Sequence changes in a nanobody against a probable CcdB protein

The target was a probable CcdB protein from Betaproteobacteria.

Target sequence: MCTLSIPRPGEVVKAWMPETEEVCSPGRKFRPVFVVATDDRNGRTEVLCVYGTSQHIDRIGRGEFVVSCSDLPLEKPTKFSFRKMFWLPLDKTYFTDYEQQVSFGNLPVKYRRMLAFAAKEAGLG

Starting nanobody, numbered sequentially: QVQLQESGGGLVQAGGSLRLSCAASGTDLSLSYTGWYRQAPGKERELVASIFVLNITKYADSVKGRFTISRDNAKNTVYLQMNSLKPEDTAVYYCAVRELEDILFGDNPYYWGQGTQVTVSS

Modelled complex:
């Protein structure tokens, strides 16, 4: 009960995700993020998260894809960018609001090709 | 069709070094999980080292500090540099690949190479 659930690759959850990787503290908004991986780093579990925003969803740039709120229980359509990925510690500071974790579930399989294309565009690796 | 070709195995004295290569066609290793696995006679196949997107690497405890996994994206090849080899490192070494989208959507098949024998004599 006190232990946080570990997000799975392919899951969309909420996190206080920073705007840049140079920030050592949580971001300003508890926002949707797309989970790519988890790993034990720096003596703790960390989660590799892809930044999500509801802004400018009509403009899909390199390495971006949009998830409809009809496909996951998001409040708004959300654009995810593989060009903005950061490792976040799996702790209450980053992954809870009022001590609650939020998960929107796994990305539906219909997004498979769109996701693969966005990852390729971002030059992951 | 994804194809993997391992090379670089052989016979080496304890304390020696080998470098294994896994060259891939039909997939982009920079967008994949690539693992080196080994299997000794009578034992289960075990993960030795892996490399994923953003050069996320993992090592089995038994090889940490001795083995280094790396990727050359231009040659679409993953390497395993094996130093300070011990007789217990003797095994068939396999390259295995799983594409990013397969991981994210829970699809299963690893693509496997045919393996390369590493024998470390004492």
């Amino acid at each position: 009960m006190c232990t946080l659930s570990i997000p799975r690759p392919g899951e969309v959850v909420k996190a206080w995700m920073p705007e840049t990787e140079e920030v050592c503290s949580p971001g300003r908004k508890f926002r949707p993020v797309f989970v790519v991986a988890t790993d034990d780093r720096n003596g703790r579990t960390e989660v590799l998260c892809v930044y999500g925003t509801s802004q400018h969803i009509d403009r899909i740039g390199r390495g971006e894809f949009v998830v409809s709120c009809s496909d996951l229980p998001l409040e708004k359509p959300t654009k995810f960018s593989f060009r903005k990925m950061f490792w976040l510690p799996l702790d209450k500071t980053y992954f809870t609001d009022y001590e609650q974790q939020v998960s929107f579930g796994n990305l539906p399989v219909k997004y498979r090709r769109m996701l693969a294309f966005a990852a390729k565009e971002a030059g992951l690796g | 069709q994804v194809q993997l070709q391992e090379s670089g195995g052989g016979l080496v004295q304890a304390g020696g070094s080998l470098r294994l290569s896994c060259a891939a066609s039909g997939t982009d290793l920079s967008l994949s999980y690539t693992g080196w696995y080994r299997q000794a006679p009578g034992k289960e196949r075990e993960l030795v080292a892996s490399i994923f997107v953003l050069n996320i690497t993992k090592y089995a405890d038994s090889v940490k500090g001795r083995f280094t996994i790396s990727r050359d994206n231009a040659k679409n090849t993953v390497y395993l540099q094996m130093n300070s080899l011990k007789p217990e490192d003797t095994a068939v070494y396999y390259c295995a690949v799983r594409e990013l989208e397969d991981i994210l959507f829970g699809d299963n098949p690893y693509y496997w190479g045919q393996g390369t024998q590493v024998t470390v004599s004492s």

All structures and binding outcomes were computed, and none was measured.

Trial 1. I103G+D107Y produced far weaker predicted binding than the starting design. In the binder's CDR3, Ile103 had grazed target Pro9 and Asp107 had formed a salt bridge with target Arg112. The variant could not be placed reliably on the target. Lost charge pairing or a loop loosened by glycine could have been responsible, and the starting sequence remained the working design.

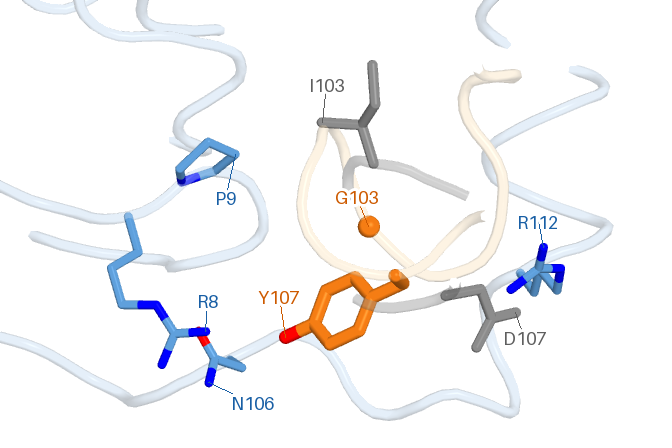
I103G+D107Y overlaid on the earlier pose near target Pro9 and Arg112, with old side chains gray, new ones orange and target residues blue. The close-ups each come from a single predicted structure, whose polar contacts are dashed; the text goes by what most predictions agree on, which may be fewer bonds.

Trial 2. L54Y+L104M was predicted to come out behind the working design and was dropped. Binder Met104 kept the contacts that leucine had made with target Pro9, Gly10, Phe34, Val36 and Leu115. In CDR2, Tyr54 still lay against target Leu48 and Met85, but both it and binder Val53 lost target Leu124. This suggested that the ring fitted poorly, although neither change was tested alone.

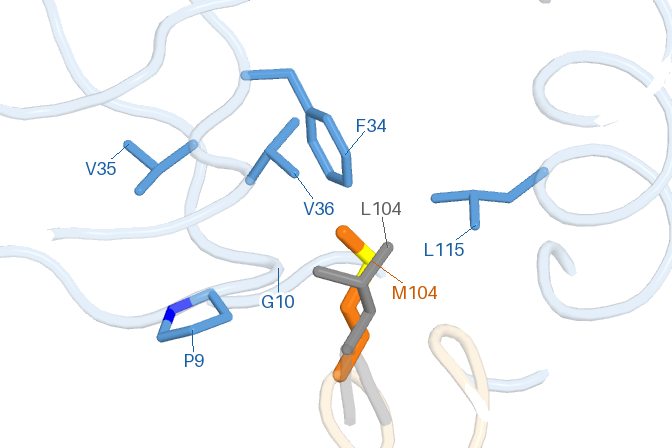
L104M with target Pro9, Gly10, Phe34, Val36 and Leu115.

Trial 3. The F52V form was predicted to grip the target far less tightly and was discarded. Phe52, in the binder's CDR2, had rested on target Ala37, and with valine no dependable pose emerged. Since valine is also nonpolar, the size or flat shape of the ring probably mattered.

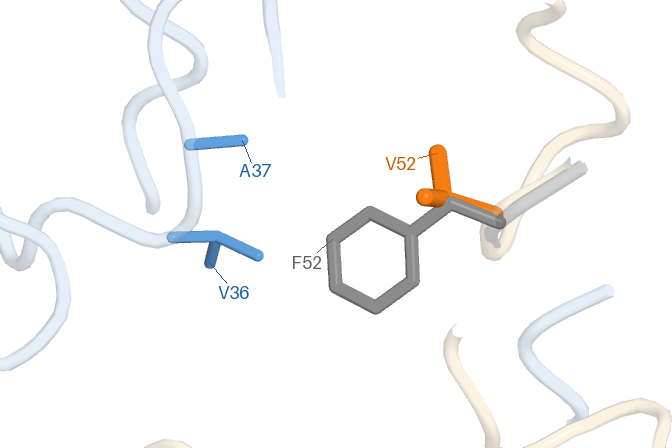
F52V overlaid on the earlier pose beside target Val36 and Ala37.

Trial 4. I103N rendered the binder far less potent in predicted binding and was not kept. Binder Ile103 had only brushed target Pro9, yet the asparagine variant had no well-defined placement. So light a contact hardly explained the result. As glycine here had also accompanied a large loss, isoleucine may have supported the shape of CDR3 or shielded the nonpolar surface nearby.

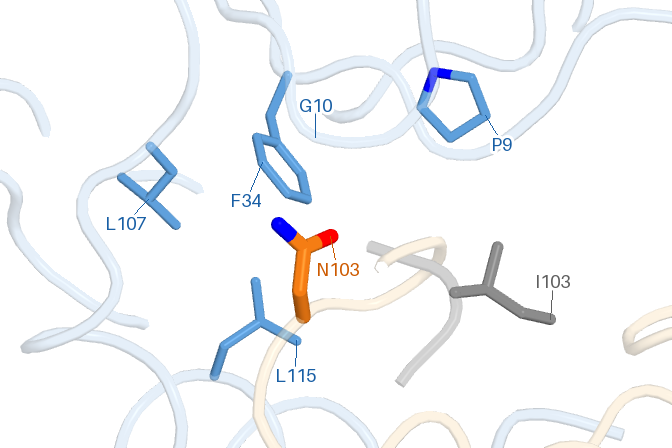
I103N overlaid on the earlier pose near target Pro9, Phe34 and Leu115.

Trial 5. S30I was about neutral for predicted binding, and the working design was unchanged. In CDR1, Ser30 had skimmed target Leu124 and Gly125, whereas isoleucine packed against both. Binder Asp28 also gained a salt bridge with target Lys120. The new contacts brought no clear advantage, perhaps because exposed interactions at a chain end are worth little.

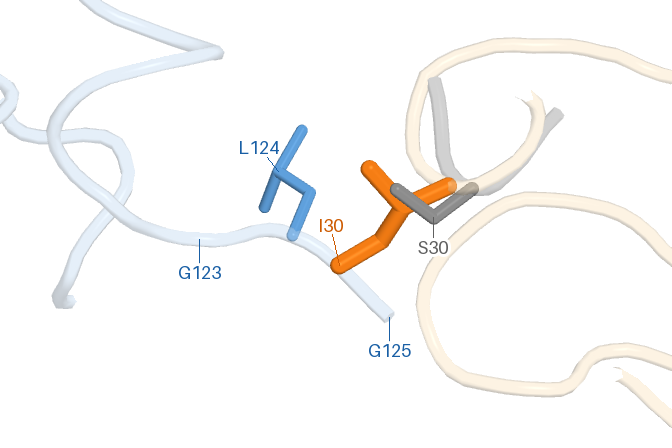
S30I with target Gly123, Leu124 and Gly125.

Trial 6. L31Y+F52N seemed to hurt predicted binding severely and was rejected. Leu31 of the binder's CDR1 had leaned on target Lys120 and Leu124, and binder Phe52 on target Ala37. No trustworthy complex was obtained with the replacements. Removing the Phe52 ring had already proved costly in trial 3, so the effect of Tyr31 could not be judged.

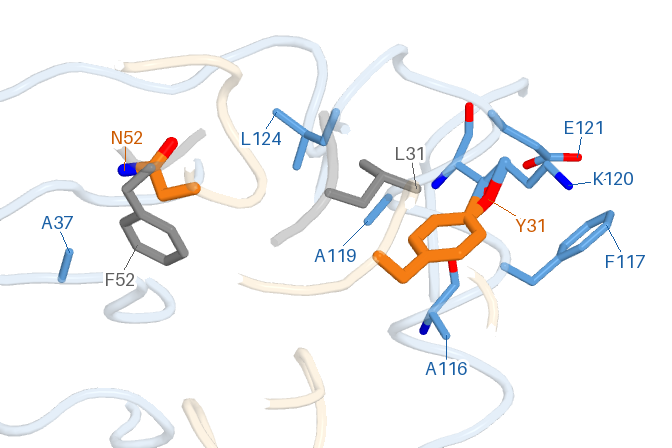
L31Y+F52N with target Ala37, Ala119, Lys120 and Leu124.

Trial 7. L100N produced far weaker predicted binding and was set aside. Leu100, in the binder's CDR3, had made glancing contact with target Val36, Ala119 and Leu124, while the variant's position on the target was uncertain. These neighbours were all nonpolar, so an amide may have given up water without finding hydrogen-bond partners.

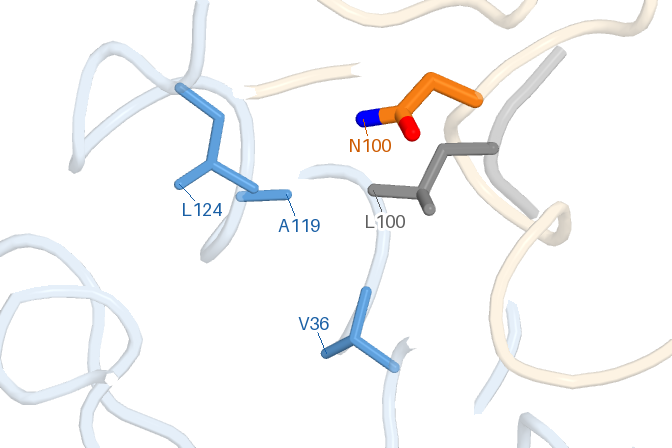
L100N overlaid on the earlier pose near target Val36, Ala119 and Leu124.

Trial 8. K58R+L100Y came out far behind the working design in the predictions and was not retained. Binder Lys58, in CDR2, had paired with target Asp39, and binder Leu100 had lain near target Val36, Ala119 and Leu124. The variant lacked a reliable pose. Arginine preserved the charge, which made crowding by Tyr100 the more plausible cause, though an unproven one.

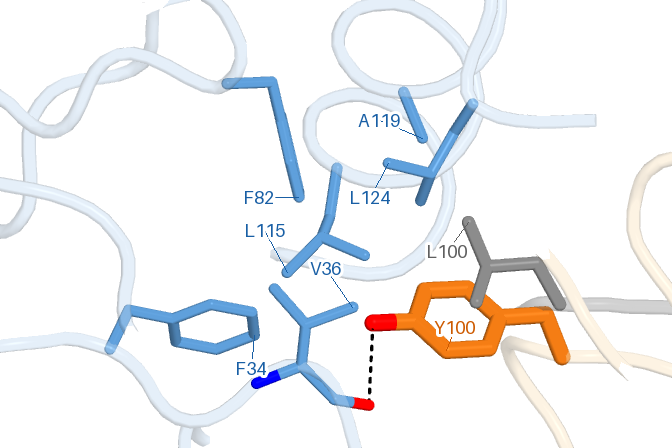
L100Y with target Phe34, Val36, Leu115, Ala119 and Leu124.

Trial 9. The I56Y form was predicted to grip the target far more tightly and became the working design. Like isoleucine, Tyr56 in CDR2 packed against target Trp87, but its ring probably offered the indole a broader surface. Elsewhere, binder Lys58 gained packing with target Asp39 and binder Glu101 formed a salt bridge with target Arg112, while binder Leu54 lost target Leu48.

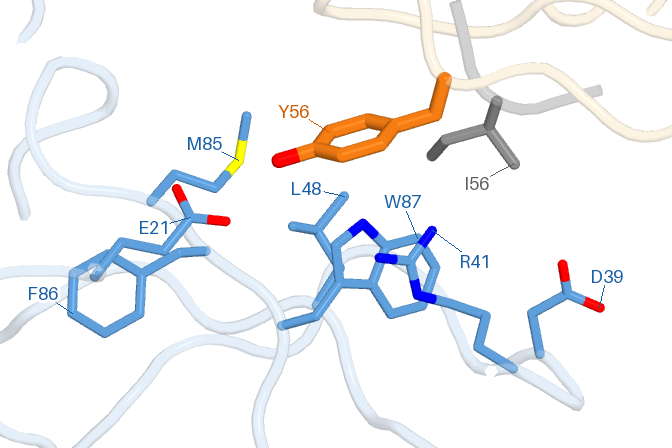
I56Y with target Asp39, Arg41, Leu48, Met85 and Trp87.

Trial 10. S30N+F105Y rendered the binder far less potent in predicted binding and was dropped. Binder Asn30 lay against target Gly123, where serine had grazed Leu124 and Gly125. In CDR3, Tyr105 kept target Val109, Arg112 and Leu115, lost Leu107 and hydrogen-bonded to the Pro108 backbone. Binder Val53 and Leu54 both lost target Leu124, including the backbone hydrogen bond from Leu54. Release of the target's tail may have outweighed the new bond, but could not be assigned to either change.

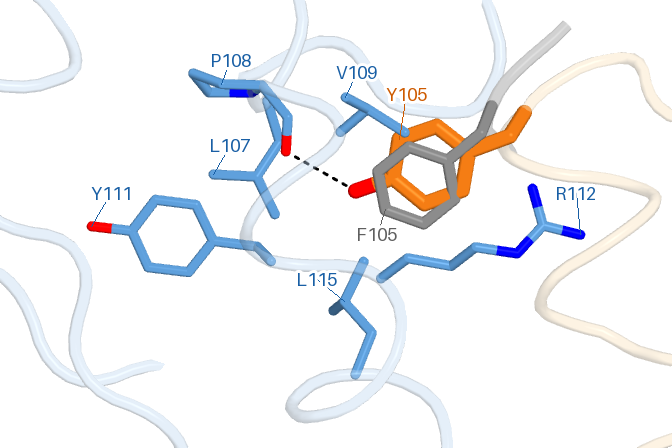
F105Y with target Leu107, Pro108, Val109, Arg112 and Leu115.

Trial 11. N55D was a large loss for predicted binding and was discarded. Asn55 of CDR2 had lightly touched target Leu124 and Gly125, whereas aspartate held no lasting contact. Hydrogen bonds from binder Leu54 to the target Leu124 backbone and from framework Asn73 to the target Gly125 backbone also disappeared. Gly125 ended the modelled chain, so its terminal carboxylate may have repelled the new negative charge.

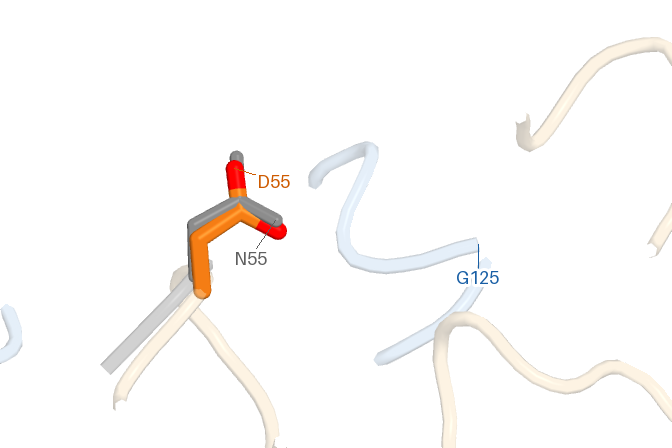
N55D beside target Gly125.

Trial 12. Y56S seemed to hurt predicted binding greatly, and tyrosine was kept. Binder Tyr56 had packed against target Trp87, but serine only skimmed Asp39, Arg41 and Trp87. Binder Leu54 lost its packing and backbone bond with target Leu124, and binder Lys58 its packing with target Asp39. A hydroxyl without the ring was apparently too small to seat CDR2.

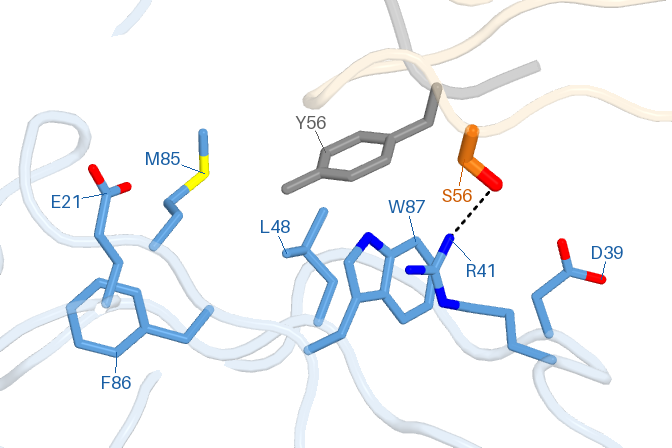
Y56S with target Asp39, Arg41, Met85 and Trp87.

Trial 13. V53I+E101V produced tighter predicted binding, and both changes entered the working design. In CDR2, Ile53 kept the contact with target Leu124 and also reached Met85. In CDR3, Val101 gave up the glutamate's salt bridge with target Arg112 but packed against Arg112 and Ala116. Binder Tyr56 gained a hydrogen bond to target Trp87, and binder Phe105 met target Tyr111. Added nonpolar contact probably offset the lost charge pair, though the share of each change was unknown.

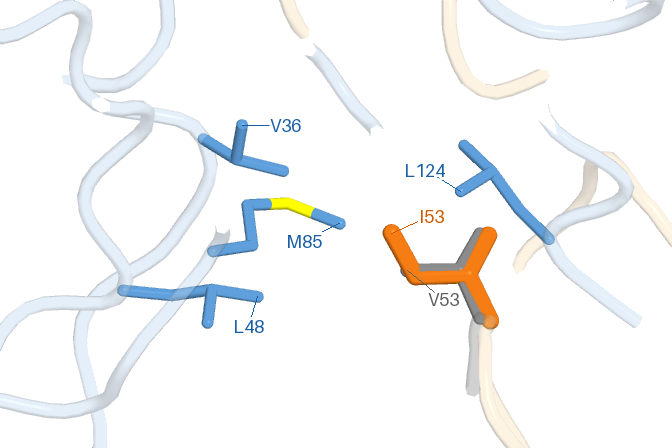
V53I with target Val36, Leu48, Met85 and Leu124.

Trial 14. L54I+F105L was predicted to come out ahead of the working design and replaced it. Binder Ile54 packed against target Leu48 instead of Met85 and Leu124, while keeping the backbone bond to Leu124. Binder Leu105 retained target Val109, Arg112 and Leu115 but lost Leu107, Pro108 and Tyr111. Binder Ser30 gained a backbone hydrogen bond with target Gly125. Binder Tyr56 exchanged its Leu48 contact and Trp87 hydrogen bond for packing and a hydrogen bond with target Asp39. Together, the changes may have let the loops settle better, despite the smaller footprint at position 105.

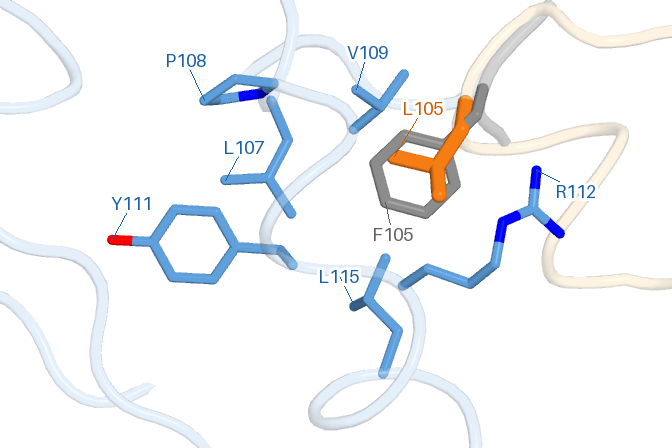
F105L with target Leu107, Pro108, Val109, Tyr111, Arg112 and Leu115.

Trial 15. The L31I+Y56Q form was predicted to grip the target less tightly and was not kept. Binder Ile31 touched target Ala119 and Lys120, as leucine had. Binder Gln56 preserved the hydrogen bond to target Asp39 and contact with Trp87, but no longer packed against Asp39 or Arg41. Binder Phe52 lost target Val36, while framework Arg71 gained packing with target Gly125. Loss of the ring was the likelier cause, in keeping with trials 9 and 12, although Ile31 may have contributed.

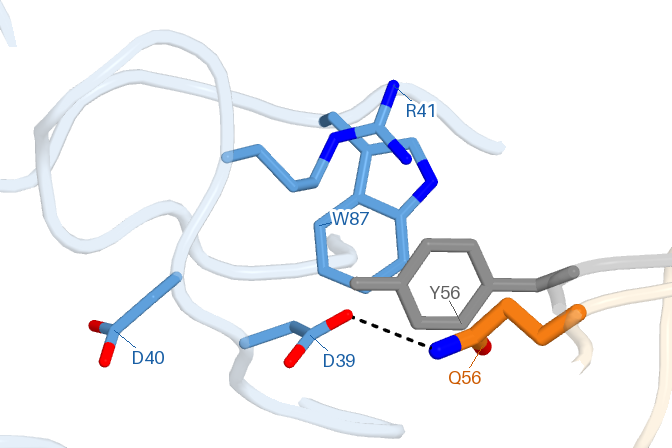
Y56Q with target Asp39, Asp40, Arg41 and Trp87.

The best design came from trial 14 and carried V53I+L54I+I56Y+E101V+F105L. It had a confidently modelled interface and was predicted to bind far better than the starting nanobody.

Final sequence: QVQLQESGGGLVQAGGSLRLSCAASGTDLSLSYTGWYRQAPGKERELVASIFIINYTKYADSVKGRFTISRDNAKNTVYLQMNSLKPEDTAVYYCAVRELVDILLGDNPYYWGQGTQVTVSS

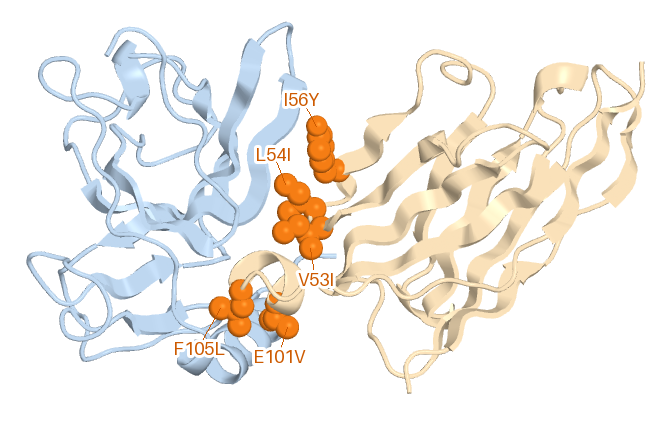
The final complex, with the target pale blue, the binder pale orange and side chains that differ from the start as orange spheres.

Overall, the predictions favored a binder that covered the target's nonpolar strand and helix surfaces and held its tail by the backbone. In CDR2, they favored tyrosine at 56 against target Asp39, Arg41 and Trp87, the only change that helped on its own. They also favored keeping phenylalanine at 52 by target Val36, with isoleucines at 53 and 54 against target Leu124 and Leu48. In CDR3, aliphatic residues were preferred: Leu100, Val101 by target Leu115 and Ala116, Ile103 by target Pro9, Leu104 by target Phe34 and Val36, and Leu105 by target Val109, Arg112 and Leu115.

Binder Leu31 rested on target Ala119 and Lys120, and salt bridges joined binder Lys58 to target Asp39 and binder Asp102 to target Arg112, although none of these positions was tested alone. Binder Ser30, Ile54, Arg71 and Asn73 hydrogen-bonded to the backbone of the target's Leu124–Gly125 tail. The predictions disfavored valine at 52, serine at 56, negative charge at 55, and asparagine at 100 or 103, even where the original residue made only light contact. Tyrosine at 31, 54, 100, 105 or 107 appeared only in unfavorable pairs, which gave weaker grounds for avoiding it.